# Side-chain requirements of a minibinder against DNA-3-methyladenine glycosylase 2

A tryptophan in a surface loop is the landmark of this site on DNA-3-methyladenine glycosylase 2, a DNA repair enzyme from Enterobacteriaceae. A 68-residue helical minibinder was modelled against it. All structures and binding effects were computed, and experiments might show otherwise.

Target sequence: MRLPGCVDAFEQGVRAILGQLVSVAMAAKLTAKVAHAYGNTLEDAPEYVCFPSPEELANADPLHLKTLGMPLKRAEALIHLAHATLEGTLATTAPADIEQGVKQLQTFPGIGRWTANYFALRGWQAKDVFLPDDYLIKQRFPGMTPAQIRRYAERWKPWRSYALLHIWYTDGWQPSVDGEIAGIQ

Starting binder: SEEEDEEIVERQLEALMQEFMSAKASGDKRKSREILEEQKERLERLAKKYDSPSIQAMLPLLEDMLAQ

In silico complex, binder last:
Amino acid sequence: MRLPGCVDAFEQGVRAILGQLVSVAMAAKLTAKVAHAYGNTLEDAPEYVCFPSPEELANADPLHLKTLGMPLKRAEALIHLAHATLEGTLATTAPADIEQGVKQLQTFPGIGRWTANYFALRGWQAKDVFLPDDYLIKQRFPGMTPAQIRRYAERWKPWRSYALLHIWYTDGWQPSVDGEIAGIQ
Amino acid sequence: SEEEDEEIVERQLEALMQEFMSAKASGDKRKSREILEEQKERLERLAKKYDSPSIQAMLPLLEDMLAQ
Repeated sequence: MRLPGCVDAFEQGVRAILGQLVSVAMAAKLTAKVAHAYGNTLEDAPEYVCFPSPEELANADPLHLKTLGMPLKRAEALIHLAHATLEGTLATTAPADIEQGVKQLQTFPGIGRWTANYFALRGWQAKDVFLPDDYLIKQRFPGMTPAQIRRYAERWKPWRSYALLHIWYTDGWQPSVDGEIAGIQ
Repeated sequence: SEEEDEEIVERQLEALMQEFMSAKASGDKRKSREILEEQKERLERLAKKYDSPSIQAMLPLLEDMLAQ
């Protein structure tokens, strides 16, 4: 359990790392285990646990994090993210150049293209990112490769984040059939 | 200049998206659709007036949102 309004760029980075290669339900369970193990209680609301601070995760034992149900590499990625936050290396507000910021994030251990763009979306509120490798997005574009999905999404530049959210939150969403690909169903 | 006019229009379009997402998040499907429908005609006029890729790209996005 966490308080509304405690969400920040560090928390979004942790959530992005914990969401790698697992279902939404499994990511939520793992996030709750991390918050329970490392989060602080509030004196006047002890039934609520705040999300762990960068200090708390930077000092974590990676083997203990692994016992919560993540690979050791993911535990090490979390600890590195915490250190980067404390050192000021993680941009906690949107950089002027989102694309370069996404490239910089990918230099962090355990942060690949999906994780960096997901963080840009959630942590920086970037307006023009897309997630062609996302499990749900791939299900919305049956028969298309990530490269084909990325090319399809170019029609929404520079608003791709809004298109992404629309697709995520619209049950039954389908790509349009246009004149160049008519009859491909 | 036209760049200044286009920047103002671009900010207005972002505000429109925020208003739409807020209505959608509250579960008010009628209001969210009305927001887009009221703005569609305006956006079509803006796209004719301004030769801006940002403004031009918003129209097909809005049309997709209205269709689904």

That tryptophan, W159, touched both the first and third helices of the binder. The first helix also reached target K127, Y162, L165 and T170, while the third met W156, P158, A163, H166 and W173. Below, M1, R2, L3 and residues numbered above 100 belong to the target, and all others to the binder. Each mutant was built on, and compared with, the working design, meaning the best one so far.

## 1. M58->K/D64->E

M58 rested on W159, and D64 hydrogen-bonded to H166 and W173. The pair of substitutions was predicted to make a far looser binder. No reliable pose emerged. A charge beside the indole or an overlong acid could each have been responsible.

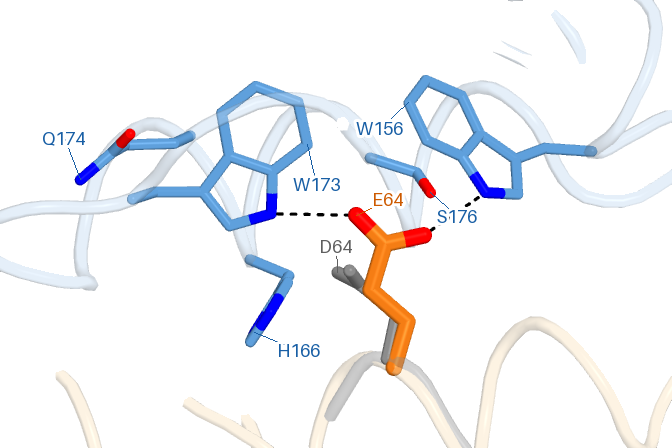
D64->E near target H166 and W173, with the old side chain gray, the new one orange and target residues blue. Here and below, any dashes link polar atoms that lie close in one sampled model; the discussion ignores those that don't recur across predictions.

## 2. E10->Y/E14->D

E10 only grazed W159, while E14 lay against it and formed a salt bridge with K127. In the model, this mutant bound far better, and it became the working design. Y10 packed on W159, as did L13, and D14 kept the salt bridge while adding hydrogen bonds to Y162. Aromatic cover for the tryptophan and a shorter acid both plausibly helped, though their contributions were not separated.

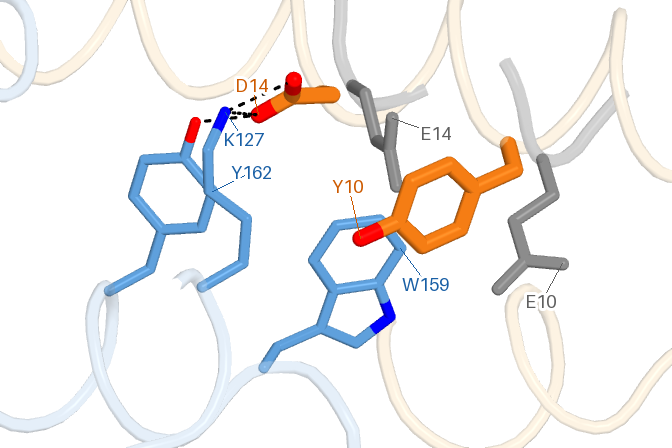
E10->Y and E14->D with target K127, W159 and Y162.

## 3. Y10->F/M65->W

Y10 lay on W159 and M65 on H166. These substitutions were predicted to be highly detrimental to binding. The complex could not be modelled with confidence, perhaps because the tyrosine hydroxyl mattered or because tryptophan was too bulky beside H166.

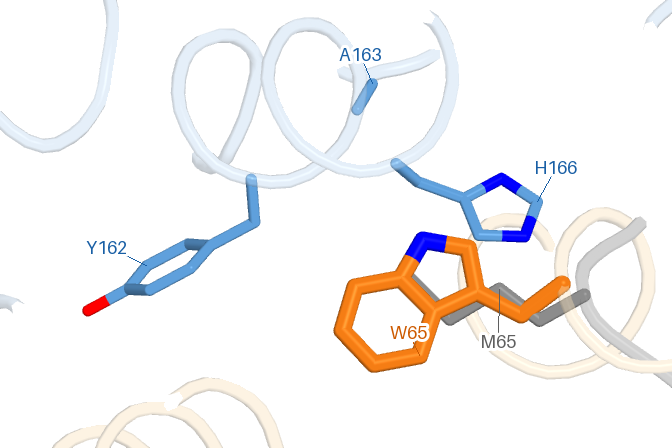
M65->W near target Y162, A163 and H166.

## 4. D14->P/M21->F

D14 engaged K127, W159 and Y162, and M21 touched Y162 and L165. The computed result was a much looser binder, without a dependable pose. Proline removes the carboxylate and tends to break helices, making it the likelier cause.

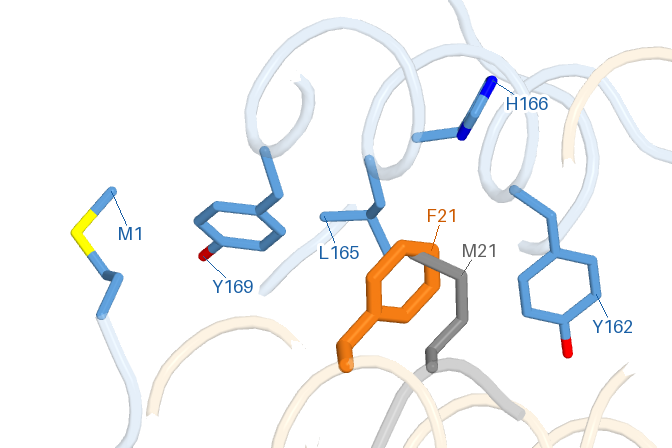
M21->F near target Y162, L165, H166 and Y169.

## 5. L13->M/M17->I

L13 contacted W159, and M17 contacted Y162. Next to the working design, the mutant was expected to bind far worse. Both new side chains touched Y162, while D14 lost its salt bridge and its contact with W159. Altered packing may have drawn the first helix away from those partners.

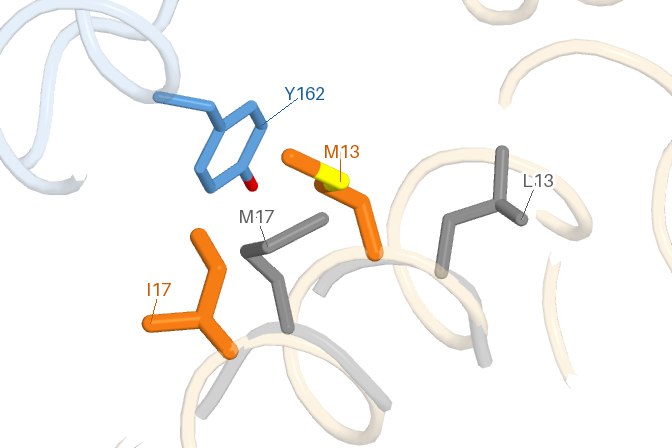
L13->M and M17->I beside target Y162, with the old binder laid onto the new pose.

## 6. D14->E/Q18->S

D14 bridged K127 and Y162, and Q18 leaned on Y162. The pair was predicted to harm binding severely and gave no credible pose. Glutamate had been accommodated in the starting binder, so the cause may have been its new surroundings or the shortening of residue 18.

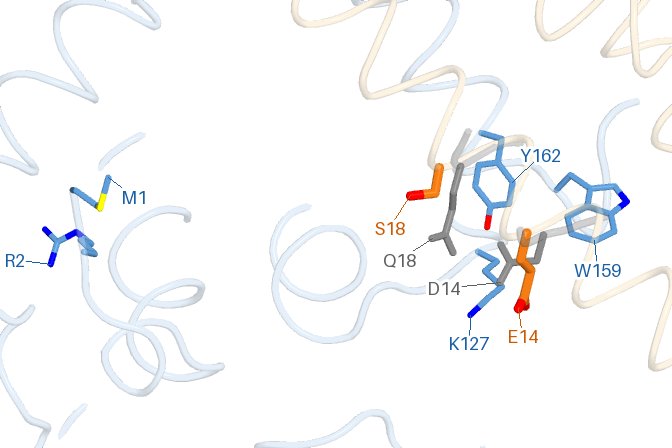
D14->E and Q18->S near target K127, W159 and Y162.

## 7. S22->A/D64->F

S22 had no steady target contact, whereas D64 hydrogen-bonded to H166 and W173. Modelling indicated a far looser binder. The pose shifted, F64 settled on W156, and D14 lost its salt bridge. A phenyl ring cannot replace the carboxylate's hydrogen bonds, which probably contributed.

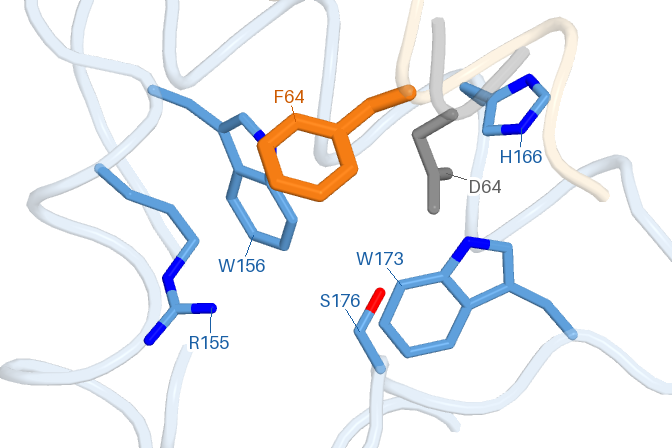
D64->F near target W156, H166 and W173.

## 8. M21->F

M21 packed against Y162 and L165. The variant was predicted to bind better and was adopted as the working design. F21 kept both contacts and added H166 and Y169, suggesting that a broad ring filled this largely aromatic patch more completely. The result also implicated proline in the fourth mutant.

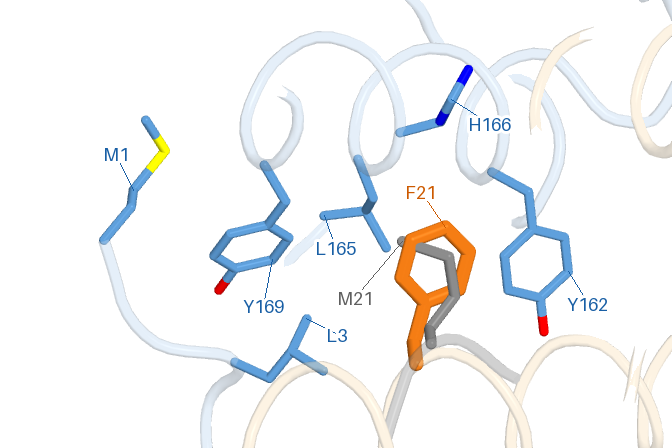
M21->F among target Y162, L165, H166 and Y169.

## 9. S22->K

S22 made no lasting contact with the target. Lysine here was computed to be strongly detrimental to binding. It merely brushed M1 and L3, so the contacts did not explain the size of the effect.

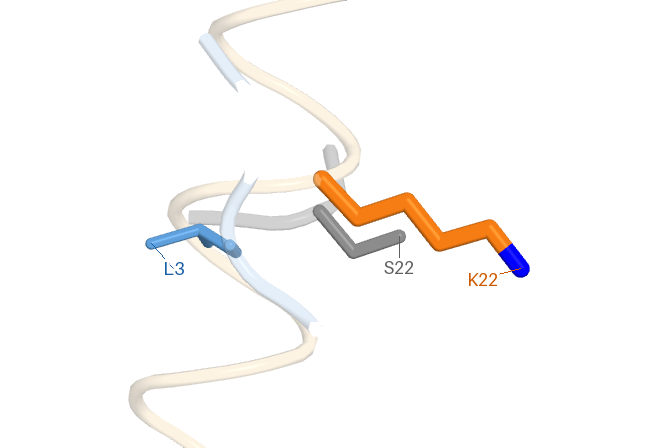
S22->K near target L3.

## 10. K24->R/M58->S

K24 lay along Y169 and hydrogen-bonded to T170, and M58 covered part of W159. The substitutions gave a much looser binder in the model. R24 kept the hydrogen bond but not the packing, and S58 scarcely reached W159. Lost nonpolar cover on the tryptophan was a plausible reason.

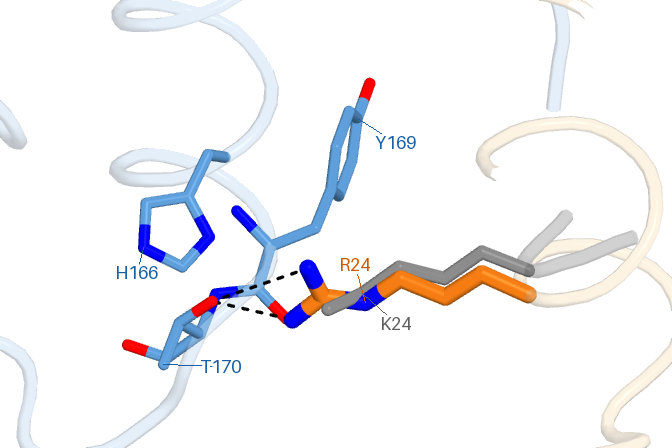
K24->R near target H166, Y169 and T170.

## 11. F21->M/Q68->I

F21 spanned Y162, L165, H166 and Y169, while Q68 touched H166 and W173 and hydrogen-bonded to the Q174 backbone. This mutant was predicted to bind far worse. In a shifted pose, M21 reached only Y169, and I68 met T170 and W173 without the hydrogen bond. Giving up the ring probably accounted for part of the loss.

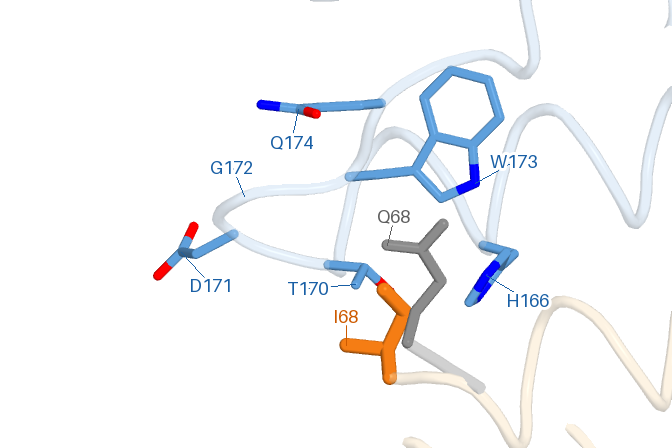
Q68->I near target H166, T170, W173 and Q174.

## 12. L13->M

L13 sat against W159. On its own, the substitution was predicted to impair binding. M13 still touched W159, so the contacts offered no explanation, although branched leucine may have fitted more snugly than flexible methionine.

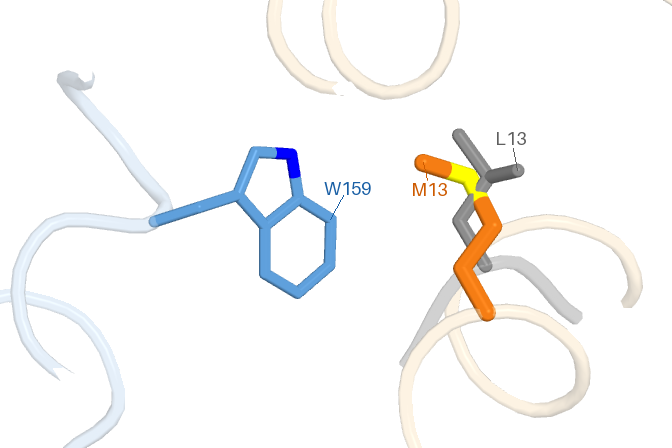
L13->M beside target W159.

## 13. L13->M/A57->S

L13 touched W159, and A57 touched W156. The expected result was a far looser binder, and no trustworthy pose was found. Because the loss exceeded that from methionine alone, a hydroxyl beside W156 probably added a penalty.

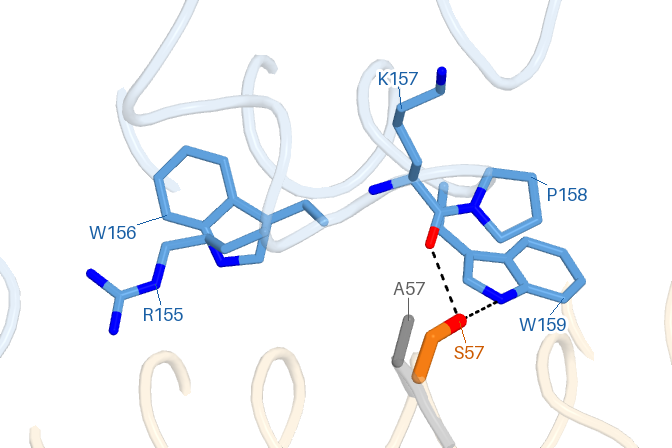
A57->S near target W156, K157 and W159.

## 14. K24->R/A57->G

K24 contacted Y169 and T170, and A57 rested on W156. The mutant bound better by prediction and became the working design. R24 kept both contacts and added a hydrogen bond to the Y169 backbone. G57 lay lightly against R155, W156, K157 and W159, and Y10 gained P158. Either the new bond or the room left by glycine could have helped.

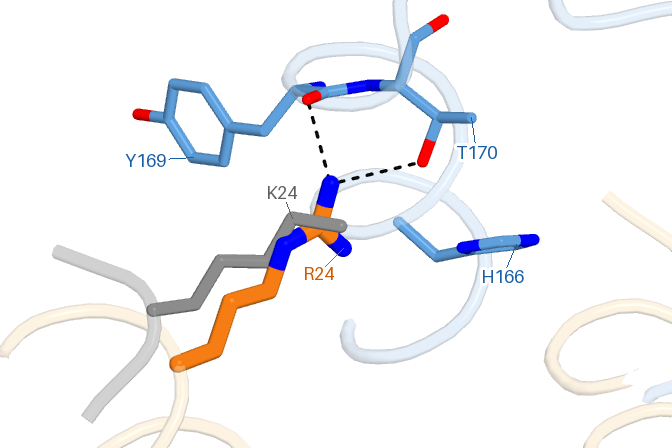
K24->R with target H166, Y169 and T170.

## 15. L13->A/M65->A

L13 packed on W159 and M65 on H166. The two truncations were predicted to be detrimental to binding. A13 still met W159, but A65 hardly touched H166, and the pose moved, separating F21 from L165. The larger side chains had perhaps held the helices in position.

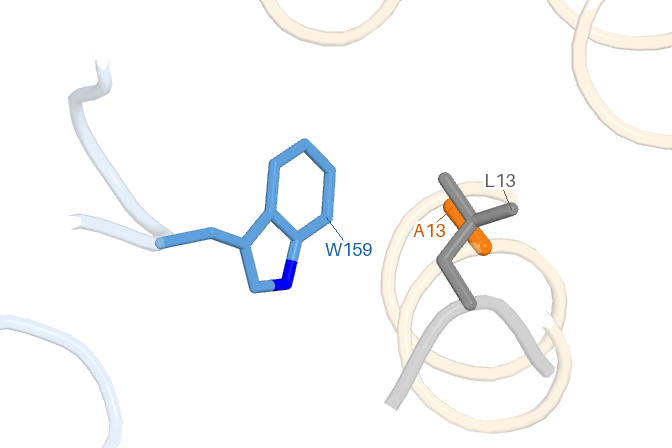
L13->A beside target W159.

## 16. R24->E

R24 hydrogen-bonded to Y169 and T170. Reversing its charge left the modelled binder neither clearly tighter nor looser, and arginine was retained. E24 made no steady contact, implying that the arginine's bonds contributed little and that glycine may have mattered more in the fourteenth mutant.

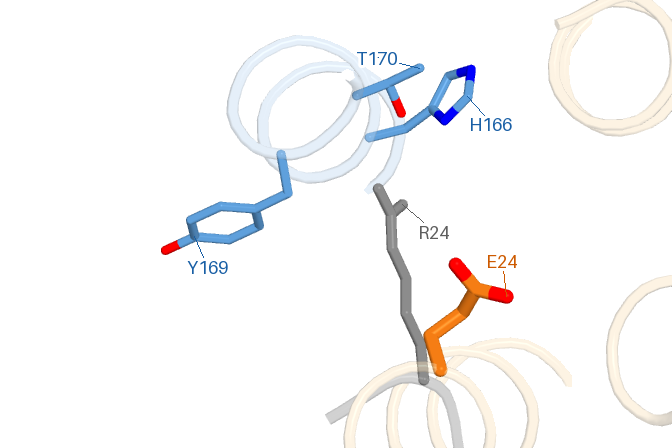
R24->E near target H166, Y169 and T170.

## 17. Q18->A/S54->V

Q18 by now only skimmed K127 and Y162, while S54 packed on W159 and formed a backbone hydrogen bond with it. The mutant was predicted to bind about equally well and was not adopted. V54 preserved both interactions, as might be expected of a bond that needs no side chain.

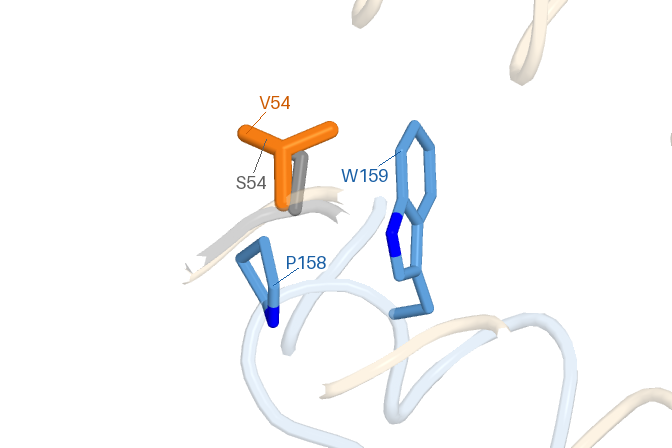
S54->V beside target P158 and W159.

## The final design and the preferences of the site

The best design was the fourteenth mutant, carrying E10->Y/E14->D/M21->F/K24->R/A57->G. Its interface was modelled with confidence, and it was predicted to bind far better than the starting binder.

Final binder: SEEEDEEIVYRQLDALMQEFFSARASGDKRKSREILEEQKERLERLAKKYDSPSIQGMLPLLEDMLAQ

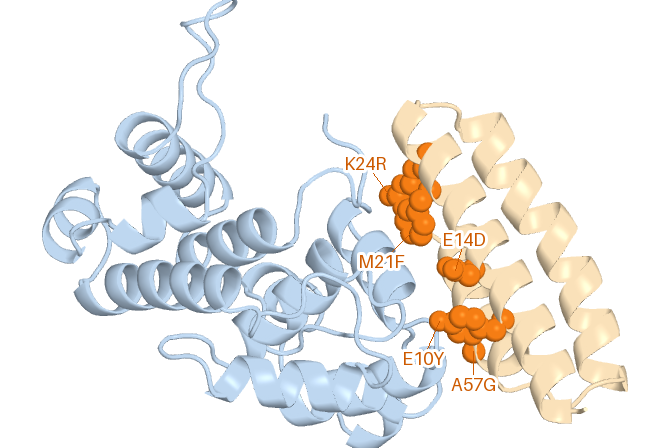
The final complex, with the target pale blue, the binder pale orange and side chains that differ from the start as orange spheres.

The predictions favored enclosing target W159 with binder Y10, L13 and M58, beside a short acid at 14 that reached K127 and Y162. They favored an aromatic ring at 21 against Y162, L165 and H166, the only gain traced to a single substitution. M17, L61 and M65 supplied further nonpolar packing, while D64 and Q68 provided hydrogen bonds around H166, W173 and Q174. Position 57 appeared to suit a minimal side chain, whereas 18, 24 and 54 tolerated some change.

The predictions argued against methionine at 13 and lysine at 22, each tested alone. With less certainty, because the evidence came from paired substitutions, they disfavored proline at 14, serine at 57, polar residues at 58, and replacement of D64 or M65.